Side-chain recognition of ribosomal protein S20 by a nanobody

A helical surface that mixes hydrocarbon with charge poses a double problem. A binder must cover the nonpolar groups closely while offering partners to the polar groups it takes away from water. The surface considered here belongs to 30S ribosomal protein S20 from Bacillaceae, and the binder is a nanobody. All structures and binding effects described are computed rather than measured, and they may be mistaken.

Target sequence: MANTPQAVKRIKINGDKRKRNQAIRTDMRSAIRQVQTAVKAKNAEEAQEKLGTAISKIDKAVQRNILQKNNGDRKKSKLMQEVNSVK

Starting nanobody: QVQLVESGGGLVQAGGSLRLSCAASGFTSNNRITWWYRQAPGKEREWVAAIYNGDGQTWYADSVKGRFTISRDNAKNTVYLQMNSLKPEDTAVYYCNVHDLLGGGRVRSYWGQGTQVTVSA

A model of the two together, with the target as the first chain:
């Protein structure tokens, strides 16, 4: 089924955006998981090291409107509290 | 009625130092995380340093480790950012952001209005 050139371009652009957003979301989740793994292992040094990356990925997701601002704030605060509990 | 007031920004030559302050009022406990963020023109806002007001534990972004120090004075309800060895790349508006940890996983976030830091070559 053929679309107009403008419709085909719009579909392509929207698909690329969704893939990029999913990559950002996956990257954020991976960074969070690495922090939580270090916390469970009681490895305070690794948890603190990984925390910085996770914070930046959460902020990126909020800036790109992938996460609501309040959701990002809760995720960051929860991670920092978890890392603080290992010391 | 929570208020956050940043101060201490200004113009400084590369290699110089500045101390930023974030004075807080209206909070009822030390169960808070205080963040410093910065935003340069045309760039995304990025975190710089953080401190848990309860026990004073600190965290730093890689770009500022060894140059910036975050600290708190609970008696004055103030968090400081000591910035040493400043570079032109540190030029930005600096914001403090406080996460009030309300229990039950609830967080309330407050932002200051920002203070300009300009580092000349």
């Amino acid at each position: 089924m053929a679309n107009t050139p403008q419709a085909v371009k719009r579909i392509k652009i929207n698909g690329d955006k969704r893939k990029r957003n999913q990559a950002i979301r996956t990257d954020m989740r991976s960074a969070i998981r690495q922090v939580q793994t270090a916390v469970k292992a009681k490895n305070a040094e690794e948890a603190q090291e990984k925390l910085g990356t996770a914070i930046s990925k959460i902020d990126k997701a909020v800036q790109r409107n992938i996460l609501q601002k309040n959701n990002g704030d809760r995720k960051k605060s929860k991670l920092m509290q978890e890392v603080n509990s290992v010391k | 009625q929570v208020q956050l007031v940043e101060s201490g920004g200004g113009l400084v030559q590369a290699g110089g130092s500045l101390r930023l302050s974030c004075a807080a009022s209206g909070f009822t406990s030390n169960n808070r995380i205080t963040w410093w963020y910065r935003q340069a023109p045309g760039k995304e806002r990025e975190w710089v340093a953080a401190i848990y007001n309860g026990d004073g534990q600190t965290w730093y972004a890689d770009s500022v480790k060894g140059r910036f120090t975050i600290s708190r004075d609970n008696a004055k309800n103030t968090v400081y950012l000591q910035m040493n060895s400043l570079k032109p790349e540190d030029t930005a508006v600096y914001y403090c952001n406080v996460h009030d940890l309300l229990g039950g996983g609830r967080v309330r976030s407050y932002w200051g209005q920002g203070t300009q830091v300009t580092v000349s070559a």

Residues are numbered sequentially along each chain, not by an antibody convention. At the outset, the binder's I33, W35, W47, A50 and W59 lie against a largely nonpolar patch that includes the target's L51, I55 and M80. The binder's Y37 hydrogen-bonds to target D59 and K76, while its CDR3 loop runs past target D73, R74, S77 and Q81. Each variant is made from the current lead, initially this starting design, and compared with it.

1. The sequence containing I to L at position 33, in CDR1, is predicted to bind more loosely. The original isoleucine rests against the target's S77 and M80, whereas the leucine variant has no reliable pose. The two residues are isomers, so the difference may lie in shape: isoleucine branches at the beta carbon, next to the backbone, and leucine one carbon farther out. The starting design remains the lead.

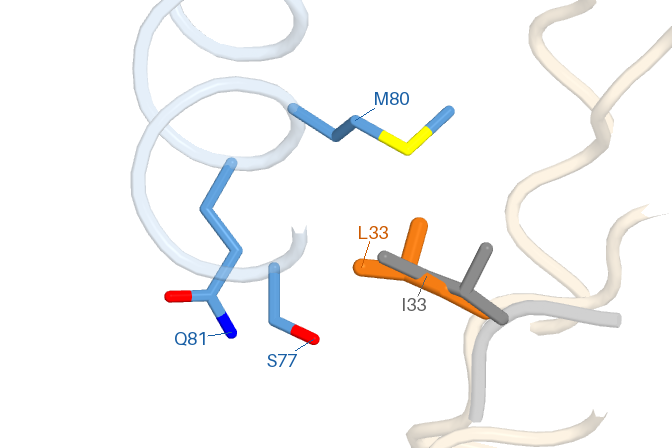
I to L at binder position 33 beside target S77, M80 and Q81, with the old side chain gray, the new one orange and target residues blue. In every panel, a dashed line is a polar contact in that particular model; some don't hold up in repeat predictions, and the text doesn't count them.

2. On this prediction, L to F at position 101, in CDR3, would make binding weaker. Leucine lies against the target's Q81. A rigid aromatic ring may be harder to accommodate there, but the variant cannot be placed with confidence, so contacts cannot confirm this. Leucine stays.

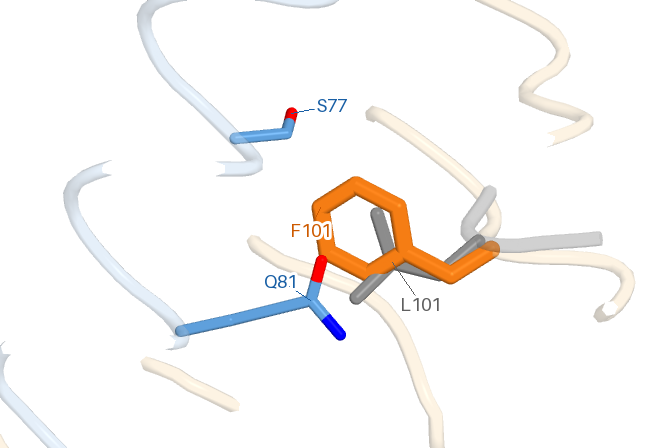
L to F at position 101 near target S77 and Q81, with the variant laid onto the earlier design's pose.

3. With S to N at position 109, in CDR3, the binder is expected to engage the target less readily. The serine hydroxyl hydrogen-bonds to the target's D73. Asparagine can also donate a hydrogen bond, but from a longer side chain with different geometry, which may not suit the spacing. No dependable pose emerges, and serine is retained.

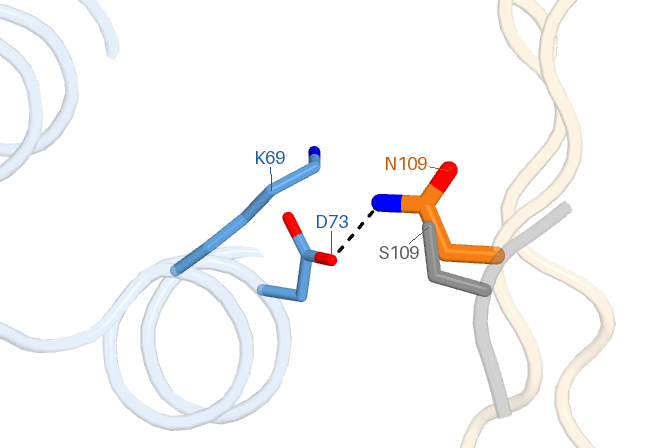
S to N at position 109, with target K69 and D73.

4. Once Y to F at position 52 and Q to M at position 57, both in CDR2, are in the sequence, predicted affinity is much higher. Tyrosine only grazes the target's N84, whereas phenylalanine packs against it. Residue 57 moves from target N84 to K87, whose long aliphatic stem can support a methionine. The binder's W47 and H99 also gain packing against target S56 and K76, respectively. Both substitutions remove polar groups, which plausibly lowers the cost of shedding water, though neither can be credited separately. This variant becomes the current lead.

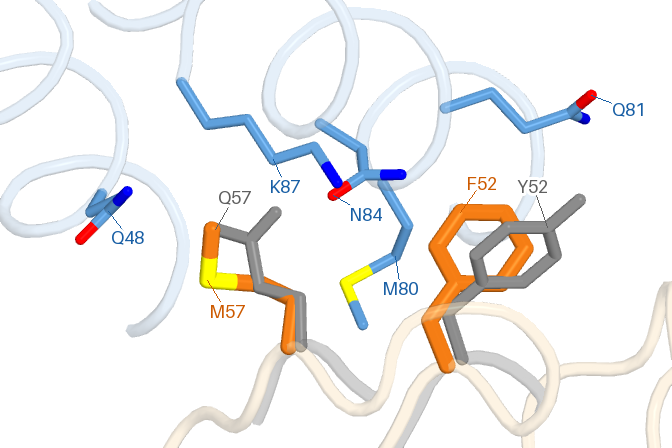
Y to F at position 52 and Q to M at position 57, with target Q48, M80, Q81, N84 and K87.

5. The sequence containing N to D at position 30, in CDR1, and F to Y at position 52 is computed to bind more loosely. Residue 30 has no steady target contact in either form. The binder adopts a different pose, in which residue 52 leaves the target's N84 to pack on I55 and hydrogen-bond to D59. A new hydrogen bond is thus no guarantee of improvement when the whole arrangement shifts. The added charge, the restored hydroxyl or both could be responsible, and neither is kept.

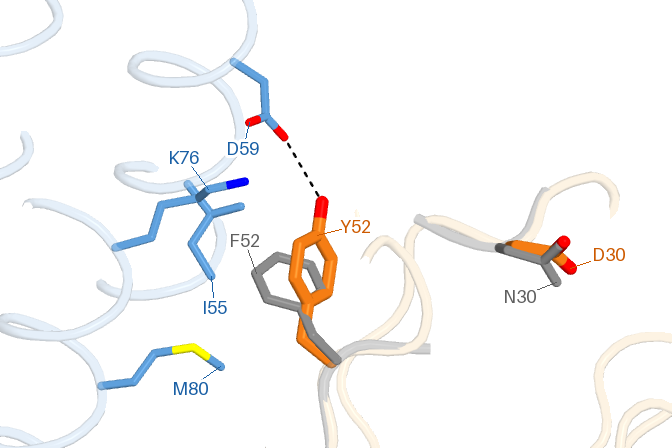
N to D at position 30 and F to Y at position 52, with the old binder laid onto the new pose and target I55, D59, K76 and M80 drawn.

6. On this prediction, I to G at position 33 would make binding much weaker. Glycine removes the side chain that meets the target's S77 and M80, and no trustworthy pose is found. Lost packing and a more flexible backbone are both plausible causes. The lead keeps isoleucine.

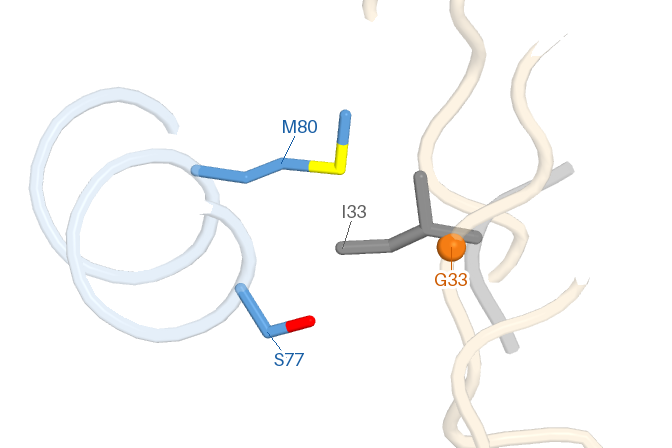
I to G at position 33, with target S77 and M80.

7. Given I to T at position 33, the modelled binder engages the target about as readily as before. Threonine keeps the contact with target M80 but loses that with S77. Elsewhere, the binder's W111 gains packing on target K69, while W47 and H99 give up theirs on S56 and K76. Threonine shares the beta branch that leucine and glycine lack, suggesting that shape near the backbone matters more here than hydrophobicity alone. With no clear gain, isoleucine stays.

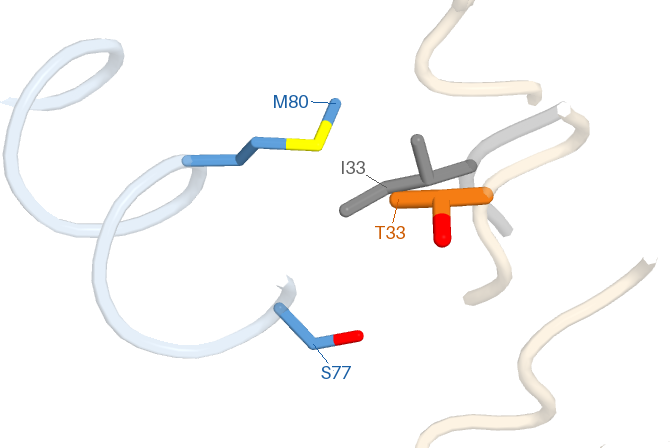
I to T at position 33, with target S77 and M80.

8. Once L to F at position 101 and S to F at position 109 are in the sequence, computed affinity is much lower. The ring at 101 touches target S77 as well as Q81, but the binder's I33 loses its own contact with S77. The ring at 109 lies against target D73 without the hydrogen bond that serine supplies. Covering a carboxylate while withdrawing its partner is probably costly, although the earlier result at 101 suggests that both substitutions may contribute. Neither is carried forward.

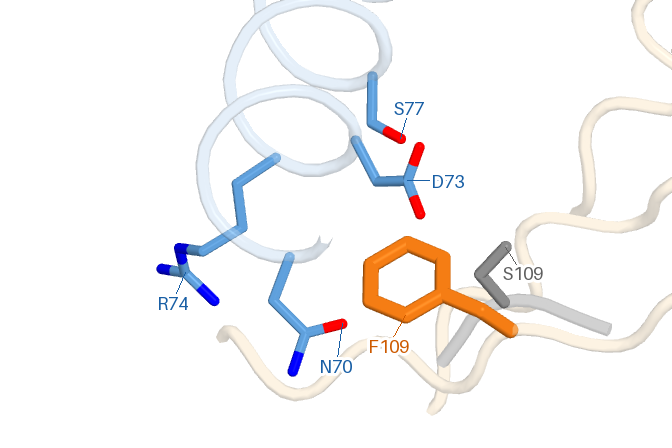
S to F at position 109, with target N70, D73, R74 and S77.

9. The sequence containing G to R at position 105, in CDR3, is predicted to bind more tightly. Glycine is only marginally in contact with the target's R74, arginine has no persistent target contact, and the binder's W47 loses packing on target S56. The contacts do not explain the gain. One possibility is that replacing glycine restricts a flexible loop. This variant is now the current lead.

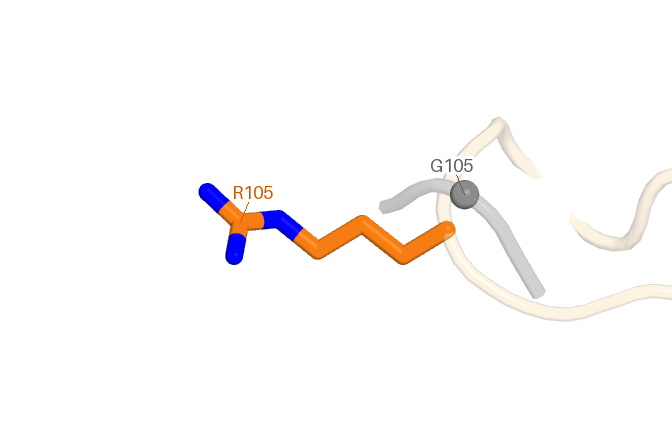
G to R at position 105, with no target residue close enough to be drawn.

10. On this prediction, W to I at position 59, in CDR2, would make binding stronger. Isoleucine meets the same target residues as tryptophan, L51 and M80, with much less bulk. The binder's neighboring M57 leaves target Q48, which it touches in the lead, and settles on M80. The smaller side chain may let the nonpolar groups fit together more closely. The gain comes even though the binder's R105 now approaches the like charge of target K78. The substitution joins the lead.

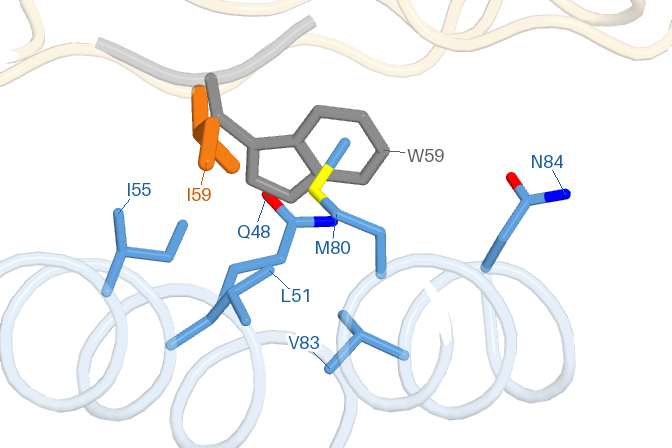
W to I at position 59, with target Q48, L51, I55, M80, V83 and N84.

11. With D to S at position 55, in CDR2, the binder is expected to engage the target much as before. Both side chains hydrogen-bond to the target's N84, so a small neutral partner appears to serve as well as a charged one. Binder R105 also moves away from target K78, without evident benefit. Aspartate is retained.

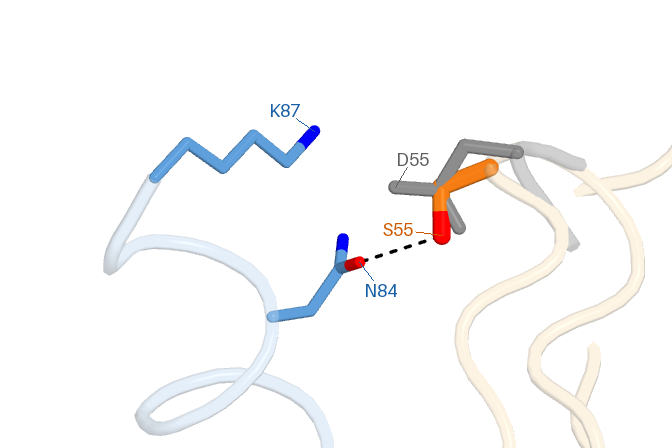
D to S at position 55, with target N84 and K87.

12. Once A to F at position 50, in CDR2, is in the sequence, predicted affinity is much lower. Alanine just brushes the target's M80, while phenylalanine packs on both L51 and M80. However, the binder's I59 loses M80 and its W35 loses target K76, and R105 no longer lies near target K78. The ring seems to crowd a well-filled region, making its own contacts at its neighbors' expense. Alanine stays.

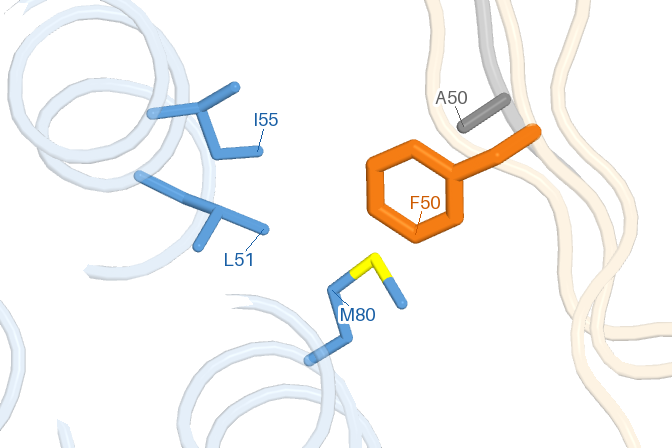
A to F at position 50, with target L51, I55 and M80.

13. The sequence containing F to Y at position 52, this time alone, is computed to bind with essentially unchanged tightness. In the current lead, phenylalanine packs on the target's M80, Q81 and N84. Tyrosine keeps Q81 and N84 but loses M80, and binder R105 parts from target K78. The hydroxyl is tolerated in this background, which cautions against attributing the outcomes of variants 4 and 5 to position 52 alone. The lead keeps phenylalanine.

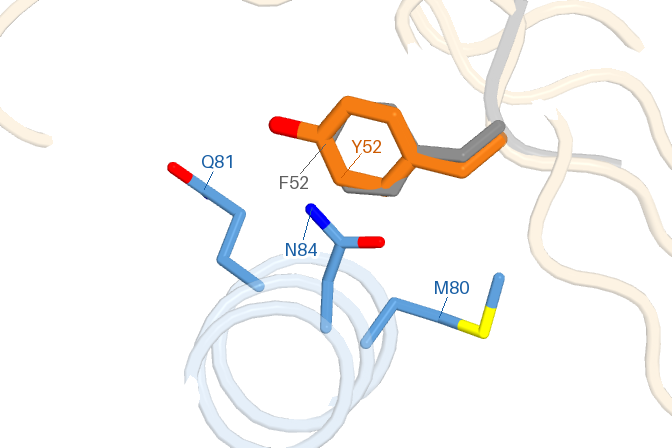
F to Y at position 52, with target M80, Q81 and N84.

14. On this prediction, R to L at position 105 would make binding little different. Leucine removes the positive charge near the target's K78 and only skims R74. Since such dissimilar side chains perform alike, the gain in variant 9 probably reflects the replacement of glycine more than any property peculiar to arginine. Arginine stays.

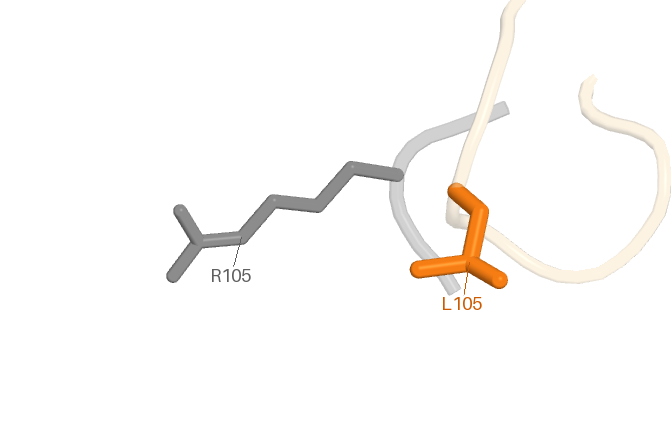
R to L at position 105, with no target residue near enough to be shown.

15. Given L to D at position 101 and S to H at position 109, the modelled binder engages the target less readily. Aspartate gives up leucine's packing on target Q81, although the backbone of binder L102 gains a hydrogen bond to that residue. In the current lead, S109 hydrogen-bonds to both target K69 and D73; histidine bonds to and packs on D73 but loses K69. Binder R105 again leaves target K78. The loss at either substituted position could account for the result, and both substitutions are dropped.

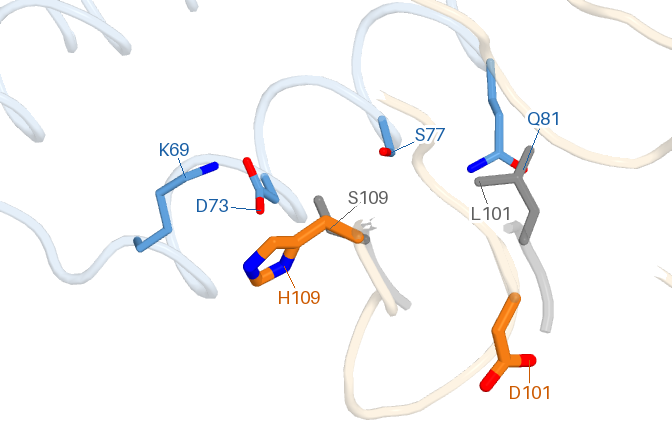
L to D at position 101 and S to H at position 109, with target K69, D73, S77 and Q81.

16. Once S to L at position 109 is in the sequence, expected affinity is much lower. Leucine lies against the target's D73 but can hydrogen-bond to neither it nor K69. The binder's V107 also loses target R74, and R105 moves away from K78. Together with the other replacements at 109, this suggests that the site calls for a side chain that is both small and polar. The lead is unchanged.

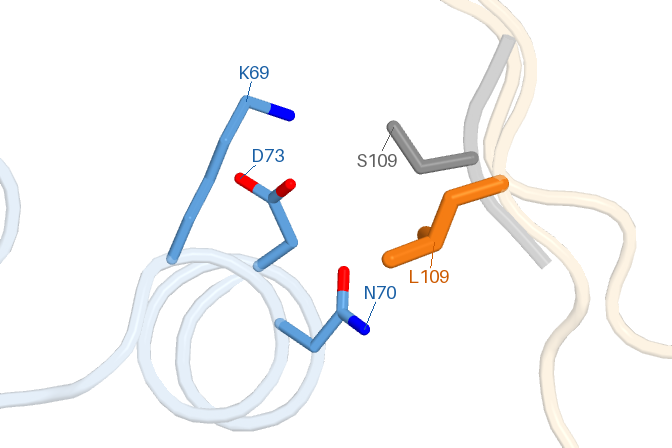
S to L at position 109, with target K69, N70 and D73.

The best design overall is variant 10, which carries Y to F at position 52, Q to M at position 57, W to I at position 59 and G to R at position 105. It is predicted to bind much more strongly than the starting nanobody, and its interface is modelled with confidence.

Final nanobody: QVQLVESGGGLVQAGGSLRLSCAASGFTSNNRITWWYRQAPGKEREWVAAIFNGDGMTIYADSVKGRFTISRDNAKNTVYLQMNSLKPEDTAVYYCNVHDLLGGRRVRSYWGQGTQVTVSA

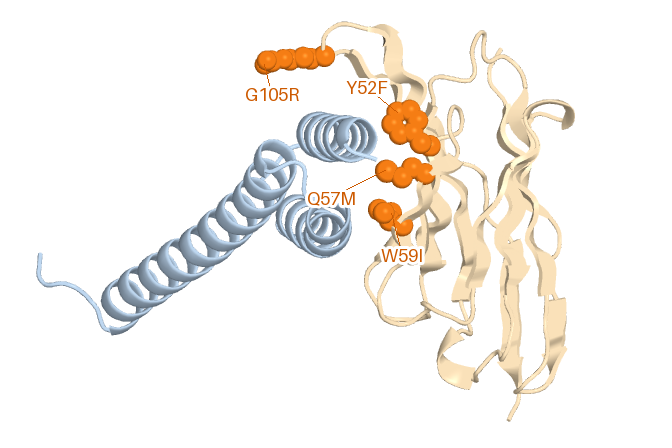
The whole final complex, with the target pale blue, the binder pale orange and the side chains that differ from the start as orange spheres.

The predictions favor a closely fitted nonpolar cluster around the target's M80, formed by binder I33, W35, F52, M57 and I59. Position 33 appears to need a beta-branched side chain, and position 50 does better with alanine than with a ring. Position 52 accepts phenylalanine or tyrosine in the final background, while 59 prefers isoleucine to tryptophan. Methionine at 57, introduced only alongside another substitution, covers target M80, V83 and N84.

Around this cluster, the predictions favor a serine at binder position 109 for target K69 and D73, a small hydrogen-bonding residue at 55 for target N84, and leucine at 101 against target Q81. At 105, arginine or leucine appears preferable to glycine. The binder's Y37, W47 and H99 supply further hydrogen bonds, and its E44, R45 and V107 further contacts, though these positions and W35 are untested by substitution. The changes to avoid, on these predictions, are bulk that displaces neighboring side chains, loss of the beta branch at 33, and hydrocarbon in place of the hydroxyl that serves the target's charged groups.